Student: Which surface does this minibinder cover on its target, a DUF2218 domain-containing protein from Alphaproteobacteria?

The target sequence is: MSRTITHSTCSVPTAHASRYLQQLCKHWAHKFEVHFDAAQGRIAMPEDRVVSLTATPTTLEIALDAPEDATAHMRHIVDSHVARFAFREELVFNWTP

The starting binder is: QEFETIEDLFDSSLEKIFGLDGEVDPEMYDDNEGYQEAQRLIDRKLKEIRRLFRRSSKYSLRELKRILERIFRRFERELLRILREYERKKRR

Backbone model:
């Protein structure tokens, strides 16, 4: 066990969470192992990177599990790919920790 | 008449337009000039599409389809150029 996996989360205010969740999951289903429905999604990528999504009526909840040295880059990848579907609104991404 | 609404058209179009970069591994978007250039292109196109959406009542559905298809073709050409240049520079 020589690697450290960091867990981080992002809560995105939006009335369109389910739509963005499904659009993102569909977008990456051709390259990665993806399972999703209208409320939950999981995208498993190589090198121990996992993106999990949960849609509520008012938020898109995103969780990222990734090696510590890949976390900053992966957050940016997730932000940019979700934002690409947002023609209706400008999304705000606040990651924690 | 198409059975799509304006929002359905834009959803479908964005999925098609930005689906091209979904052919690229996330690792290709590492923090380098190619990745930054691709992101700048995507940001410009998204602003263009948002502006079109805000003015969408000025167009028929058929006109919007034509405009979005033109945006798609230009985006495709520009993105593929960037990605090919990135792959050329990535040799080790």
């Amino acid at each position: 066990m020589s690697r450290t996996i960091t867990h981080s989360t992002c809560s995105v205010p939006t009335a369109h969470a389910s739509r963005y969740l499904q659009q993102l999951c569909k977008h990456w289903a051709h390259k990665f192992e993806v399972h999703f429905d209208a409320a939950q999604g999981r995208i498993a990528m190589p090198e121990d990177r996992v993106v999990s999504l949960t849609a509520t009526p008012t938020t898109l909840e995103i969780a990222l599990d990734a090696p510590e040295d890949a976390t900053a880059h992966m957050r940016h990848i997730v932000d940019s790919h979700v934002a690409r579907f947002a023609f209706r609104e400008e999304l705000v991404f606040n990651w924690t920790p | 008449q198409e059975f799509e609404t304006i929002e359905d058209l834009f959803d479908s179009s964005l999925e098609k337009i930005f689906g091209l970069d979904g052919e690229v591994d996330p690792e290709m978007y590492d923090d380098n000039e190619g990745y930054q250039e691709a992101q700048r292109l995507i940001d410009r196109k998204l602003k263009e599409i948002r502006r079109l959406f805000r003015r969408s009542s000025k167009y028929s559905l058929r006109e919007l389809k034509r405009i979005l298809e033109r945006i798609f073709r230009r985006f495709e050409r520009e993105l593929l150029r960037i990605l090919r240049e990135y792959e050329r520079k990535k040799r080790r």

Tutor: It covers a helical patch and an adjoining loop, where target Phe85 and Phe87 lie among positively charged Arg19, Arg84 and Arg88. Binder helices 1 and 3 supply most contacts. Every structure and outcome here is computed, not measured.

Student: What does the binder substitution Asp11Leu do in helix 1?

Tutor: It is predicted to diminish binding sharply. Asp11 forms salt bridges with target Arg19 and Arg88 and a hydrogen bond to Gln23. Leucine can make none of these, a likely cause, though the variant cannot be placed reliably.

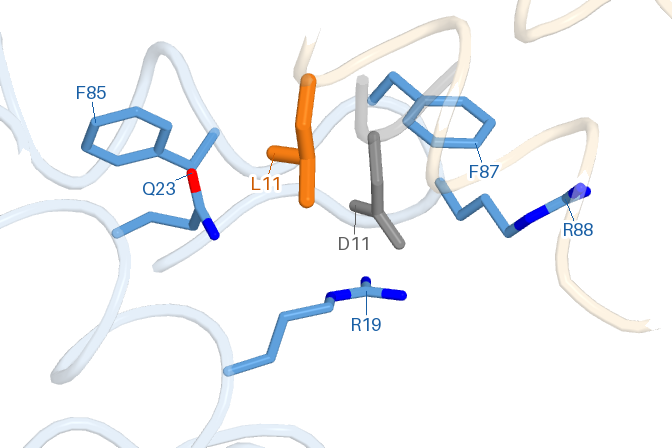
Asp11Leu near target Arg19, Gln23 and Arg88, with the old side chain gray, the new orange and target residues blue. Only one of the repeated predictions is pictured each time, with dashes for its possible hydrogen bonds; the text counts only contacts that most of the models share.

Student: And Glu7Leu + Asp11Lys, in the same helix?

Tutor: Predicted affinity is far lower, with no dependable pose. Both original acids pair with target Arg88, and lysine may be repelled there, but this round cannot separate the substitutions.

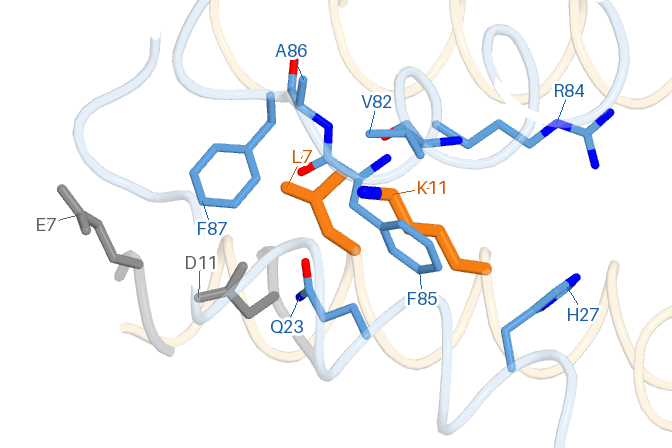
Glu7Leu + Asp11Lys overlaid on the earlier pose, near target Gln23, Phe85 and Phe87.

Student: What about Leu14Glu, a turn further along?

Tutor: Predicted affinity falls steeply, and the binder's placement is uncertain. Leu14 rests against target Phe85 and Phe87, where burying a charge is probably costly.

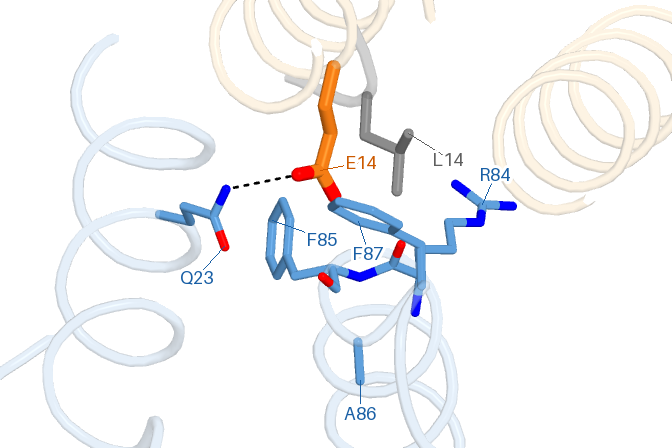
Leu14Glu beside target Phe85 and Phe87.

Student: How does Leu14Phe fare?

Tutor: It is predicted to diminish binding, so the starting design remains our reference. The ring keeps target Phe87 but trades Phe85 for Arg84, whose salt bridge switches from binder Asp21 to Asp43. Phenylalanine may be too bulky here.

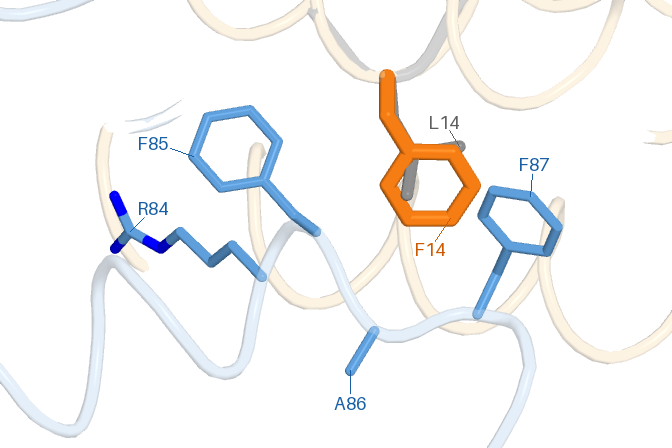
Leu14Phe with target Arg84, Phe85 and Phe87.

Student: What of Phe18Leu + Leu46Ala, in helices 1 and 3?

Tutor: The pair is predicted to boost binding and becomes the reference. Both positions still touch target Arg84, while Leu18 adds Phe85 and a backbone hydrogen bond to His27. The binder shifts, and its Asp43 replaces Asp21 as Arg84's partner. Binder Asp11 stops packing against target Arg19, and binder Arg50 loses its hydrogen bond to Ala86. Smaller side chains may let the helices settle better, but neither earns the credit alone.

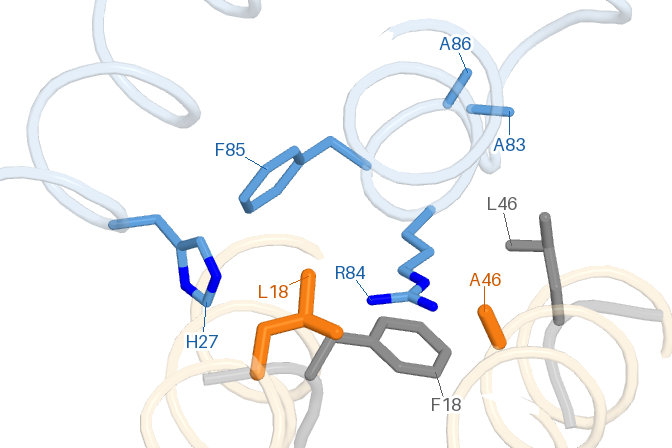
Phe18Leu + Leu46Ala with target His27, Arg84 and Phe85.

Student: From there, what does Glu7Tyr + Ile42Asp do?

Tutor: Predicted affinity is much lower. Glu7 pairs with target Arg88, and Ile42 in helix 3 lies against Arg84. Losing either interaction could matter, but no trustworthy pose emerges to show which.

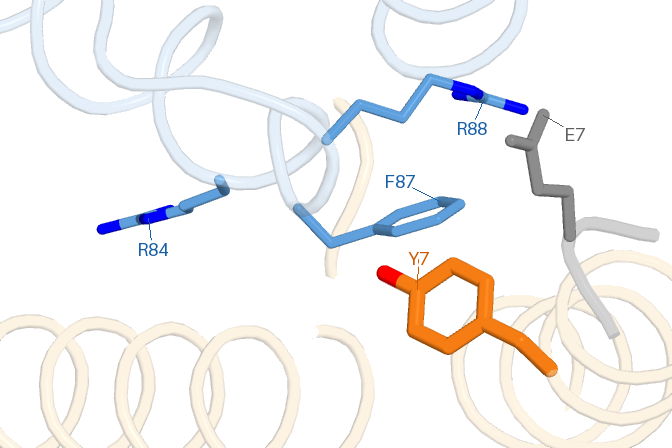
Glu7Tyr overlaid on the earlier pose, near target Arg84, Phe87 and Arg88.

Student: And Leu18Met?

Tutor: Predicted affinity is higher, making this the reference. Methionine keeps leucine's contacts and adds packing against target His27 and His81, while binder Asp21 also settles against His27. Its long, flexible side chain seems to fill this site better.

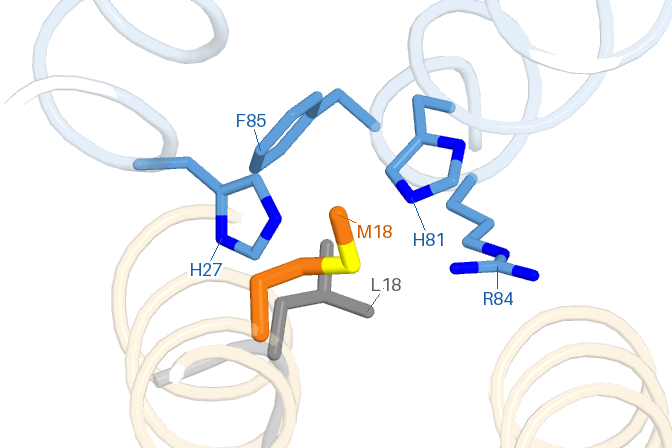
Leu18Met among target His27, His81, Arg84 and Phe85.

Student: What happens with Asp43Tyr in helix 3?

Tutor: It is predicted to diminish binding greatly. The salt bridge to target Arg84 disappears and tyrosine finds no lasting contact, suggesting that the charge pair matters.

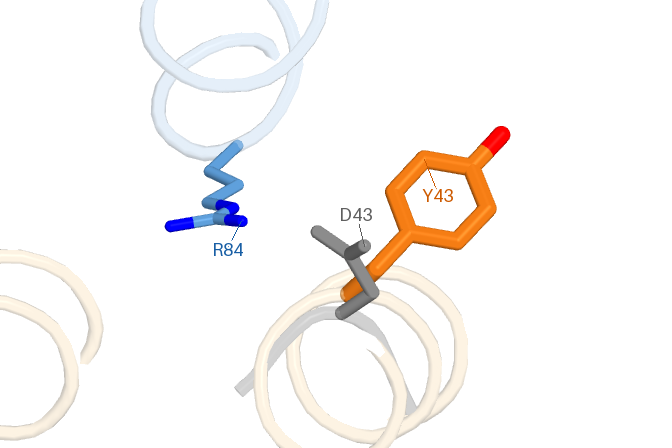
Asp43Tyr beside target Arg84.

Student: And Glu7Leu + Asp43Trp?

Tutor: This round gives far lower predicted affinity and no reliable placement. It removes the acids that pair with target Arg88 and Arg84. Given Asp43Tyr, losing Asp43 might be explanation enough.

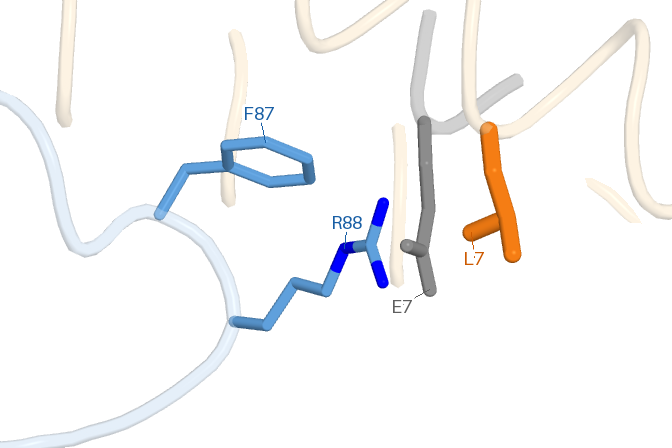
Glu7Leu near target Phe87 and Arg88.

Student: What does Asp30Asn do in helix 2?

Tutor: Predicted affinity is essentially unchanged, and the reference stays. Neither residue touches the target consistently, which probably explains the indifference.

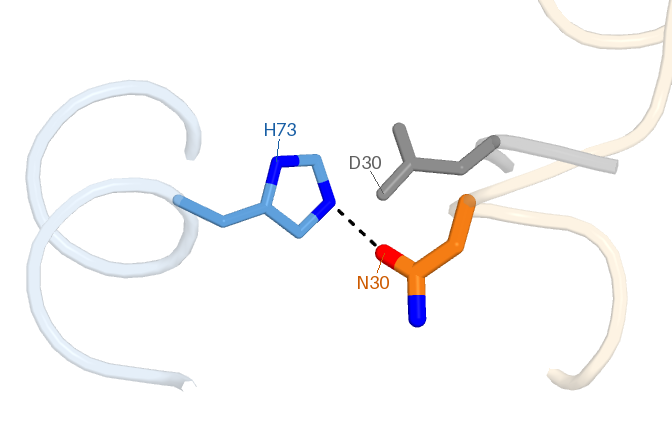
Asp30Asn with target His73.

Student: How about Glu27Asp + Gln39Leu, in helices 2 and 3?

Tutor: Together they are predicted to diminish binding. Position 27 has no stable contact either way, whereas Gln39 hydrogen-bonds to target Arg84, which leucine only grazes. That loss is the likelier cause, though untested alone. New contacts from binder Glu15 to target Phe85 and binder Arg50 to target Ala86 apparently do not compensate.

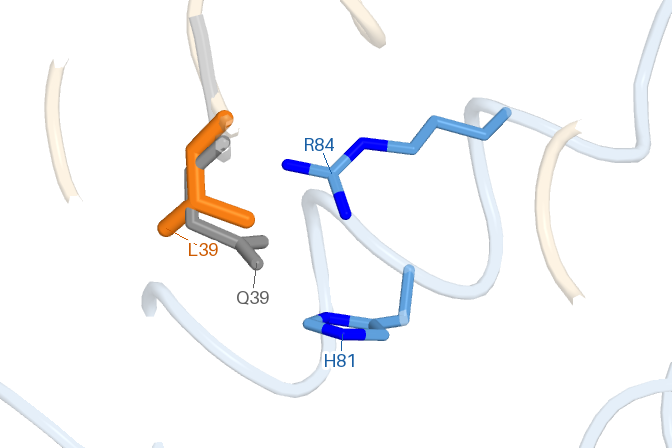
Gln39Leu near target His81 and Arg84.

Student: And Glu7Asp + Glu27Ile?

Tutor: Predicted affinity drops a long way. Asp7 keeps the salt bridge to target Arg88 but no longer packs against it or Phe87, while Ile27 reaches target Ile77. Despite gains at binder Phe10 and Arg50, binder Asp11 and Leu14 lose Phe87, and Asp11 loses Arg88. Either substitution might be loosening helix 1 from the target loop.

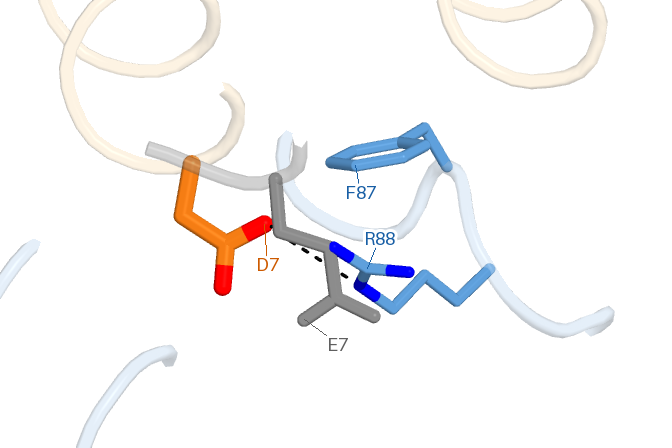
Glu7Asp beside target Phe87 and Arg88.

Student: What about Glu7Gln alone?

Tutor: Predicted affinity holds about level, so the reference keeps Glu7. Glutamine preserves the packing against target Phe87 and Arg88 and replaces the salt bridge with a hydrogen bond, while binder Phe53 gains contact with Arg88. Reach and polarity may matter more than charge here.

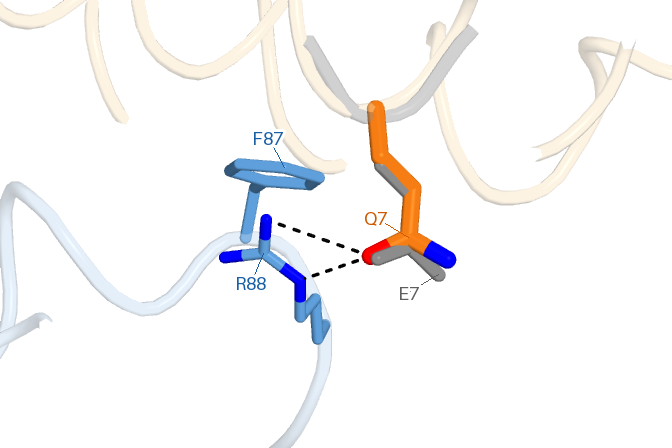
Glu7Gln beside target Phe87 and Arg88.

Student: How does Met18Asn compare?

Tutor: Its predicted affinity is lower. The backbone hydrogen bond to target His27 survives, as do contacts with Arg84 and Phe85, but packing against His27 and His81 is lost. Asparagine is probably too short and polar.

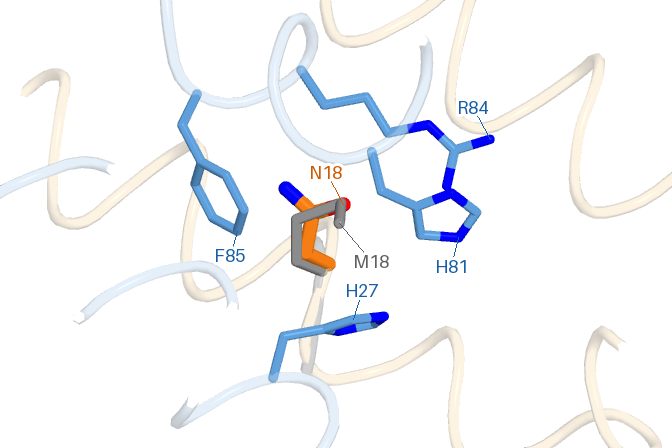
Met18Asn among target His27, His81, Arg84 and Phe85.

Student: And Asp11Ile?

Tutor: It is predicted to diminish binding severely. Isoleucine touches target Arg19 and Phe87 but gives up the salt bridges to Arg19 and Arg88 and the hydrogen bond to Gln23. As with leucine, a nonpolar side chain seems unable to replace that network.

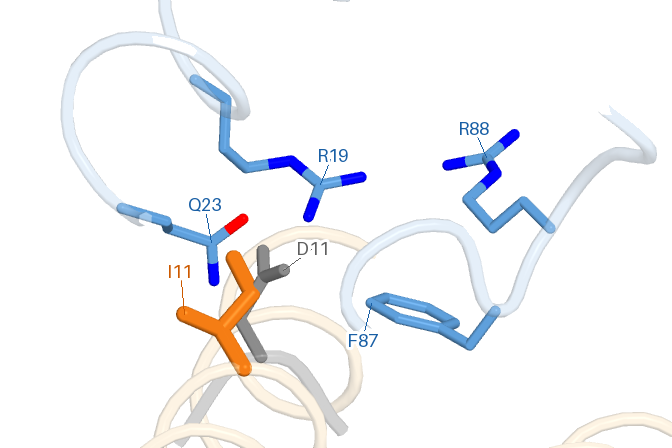
Asp11Ile with target Arg19, Gln23, Phe87 and Arg88.

Student: What does Leu14Val + Arg50Lys do, in helices 1 and 3?

Tutor: It is predicted to boost binding, and both substitutions enter the reference. Val14 keeps target Phe85 but loses Phe87. Lys50 retains arginine's contact with target Phe87, hydrogen bond to the Glu89 backbone and salt bridge to Glu90, but stops packing against Glu90. Binder Phe53 gains target Arg88, while binder Glu7 loses Phe87. These contacts do not clearly explain the gain, and neither substitution is isolated.

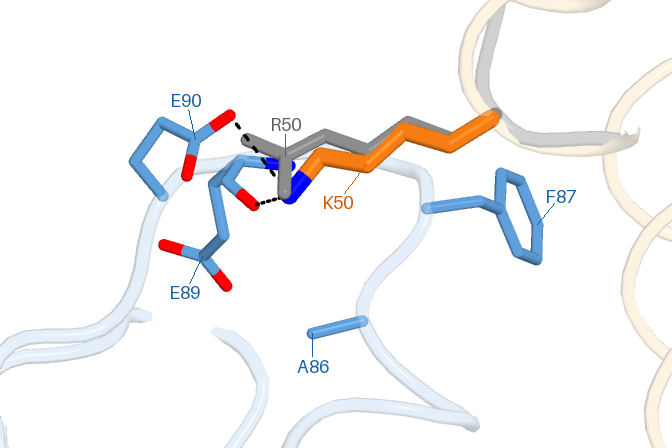
Arg50Lys near target Phe87, Glu89 and Glu90.

Student: And Asp21Ala in helix 1?

Tutor: Predicted affinity barely moves, and the reference stands. Alanine gives up Asp21's hydrogen bond and packing with target His27, so those appear dispensable.

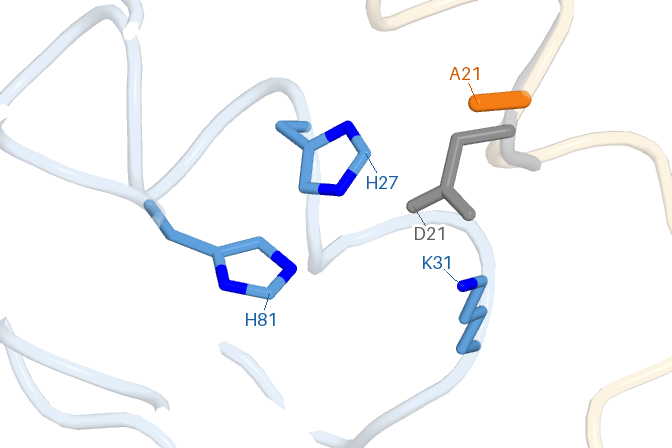
Asp21Ala near target His27, Lys31 and His81.

Student: Which design comes out best overall?

Tutor: The one carrying Leu14Val + Phe18Met + Leu46Ala + Arg50Lys. Its predicted affinity is far higher than the starting design's, and its interface is modelled with confidence.

Its sequence is: QEFETIEDLFDSSVEKIMGLDGEVDPEMYDDNEGYQEAQRLIDRKAKEIKRLFRRSSKYSLRELKRILERIFRRFERELLRILREYERKKRR

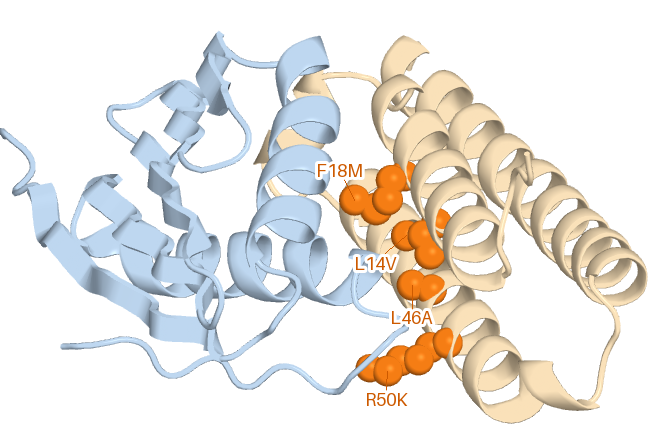
The final complex, with the target pale blue, the binder pale orange and side chains that differ from the start as orange spheres.

Student: So what does this target want from a binder?

Tutor: The predictions favor acids at binder position 11, facing target Arg19 and Arg88, and at 43, facing Arg84, probably helped by binder Gln39. They favor methionine at 18, reaching target His27 and His81, and a modest aliphatic residue at 14, against Phe85. Position 7 accepts glutamate or glutamine. Alanine at 46 and lysine at 50 are supported only as parts of pairs, and binder Phe10 and Phe53 cover target Phe87 but remain untested.

The predictions argue against replacing Asp11 or Asp43 with hydrophobic residues, putting an acid or an aromatic ring at 14, or using a short polar side chain at 18.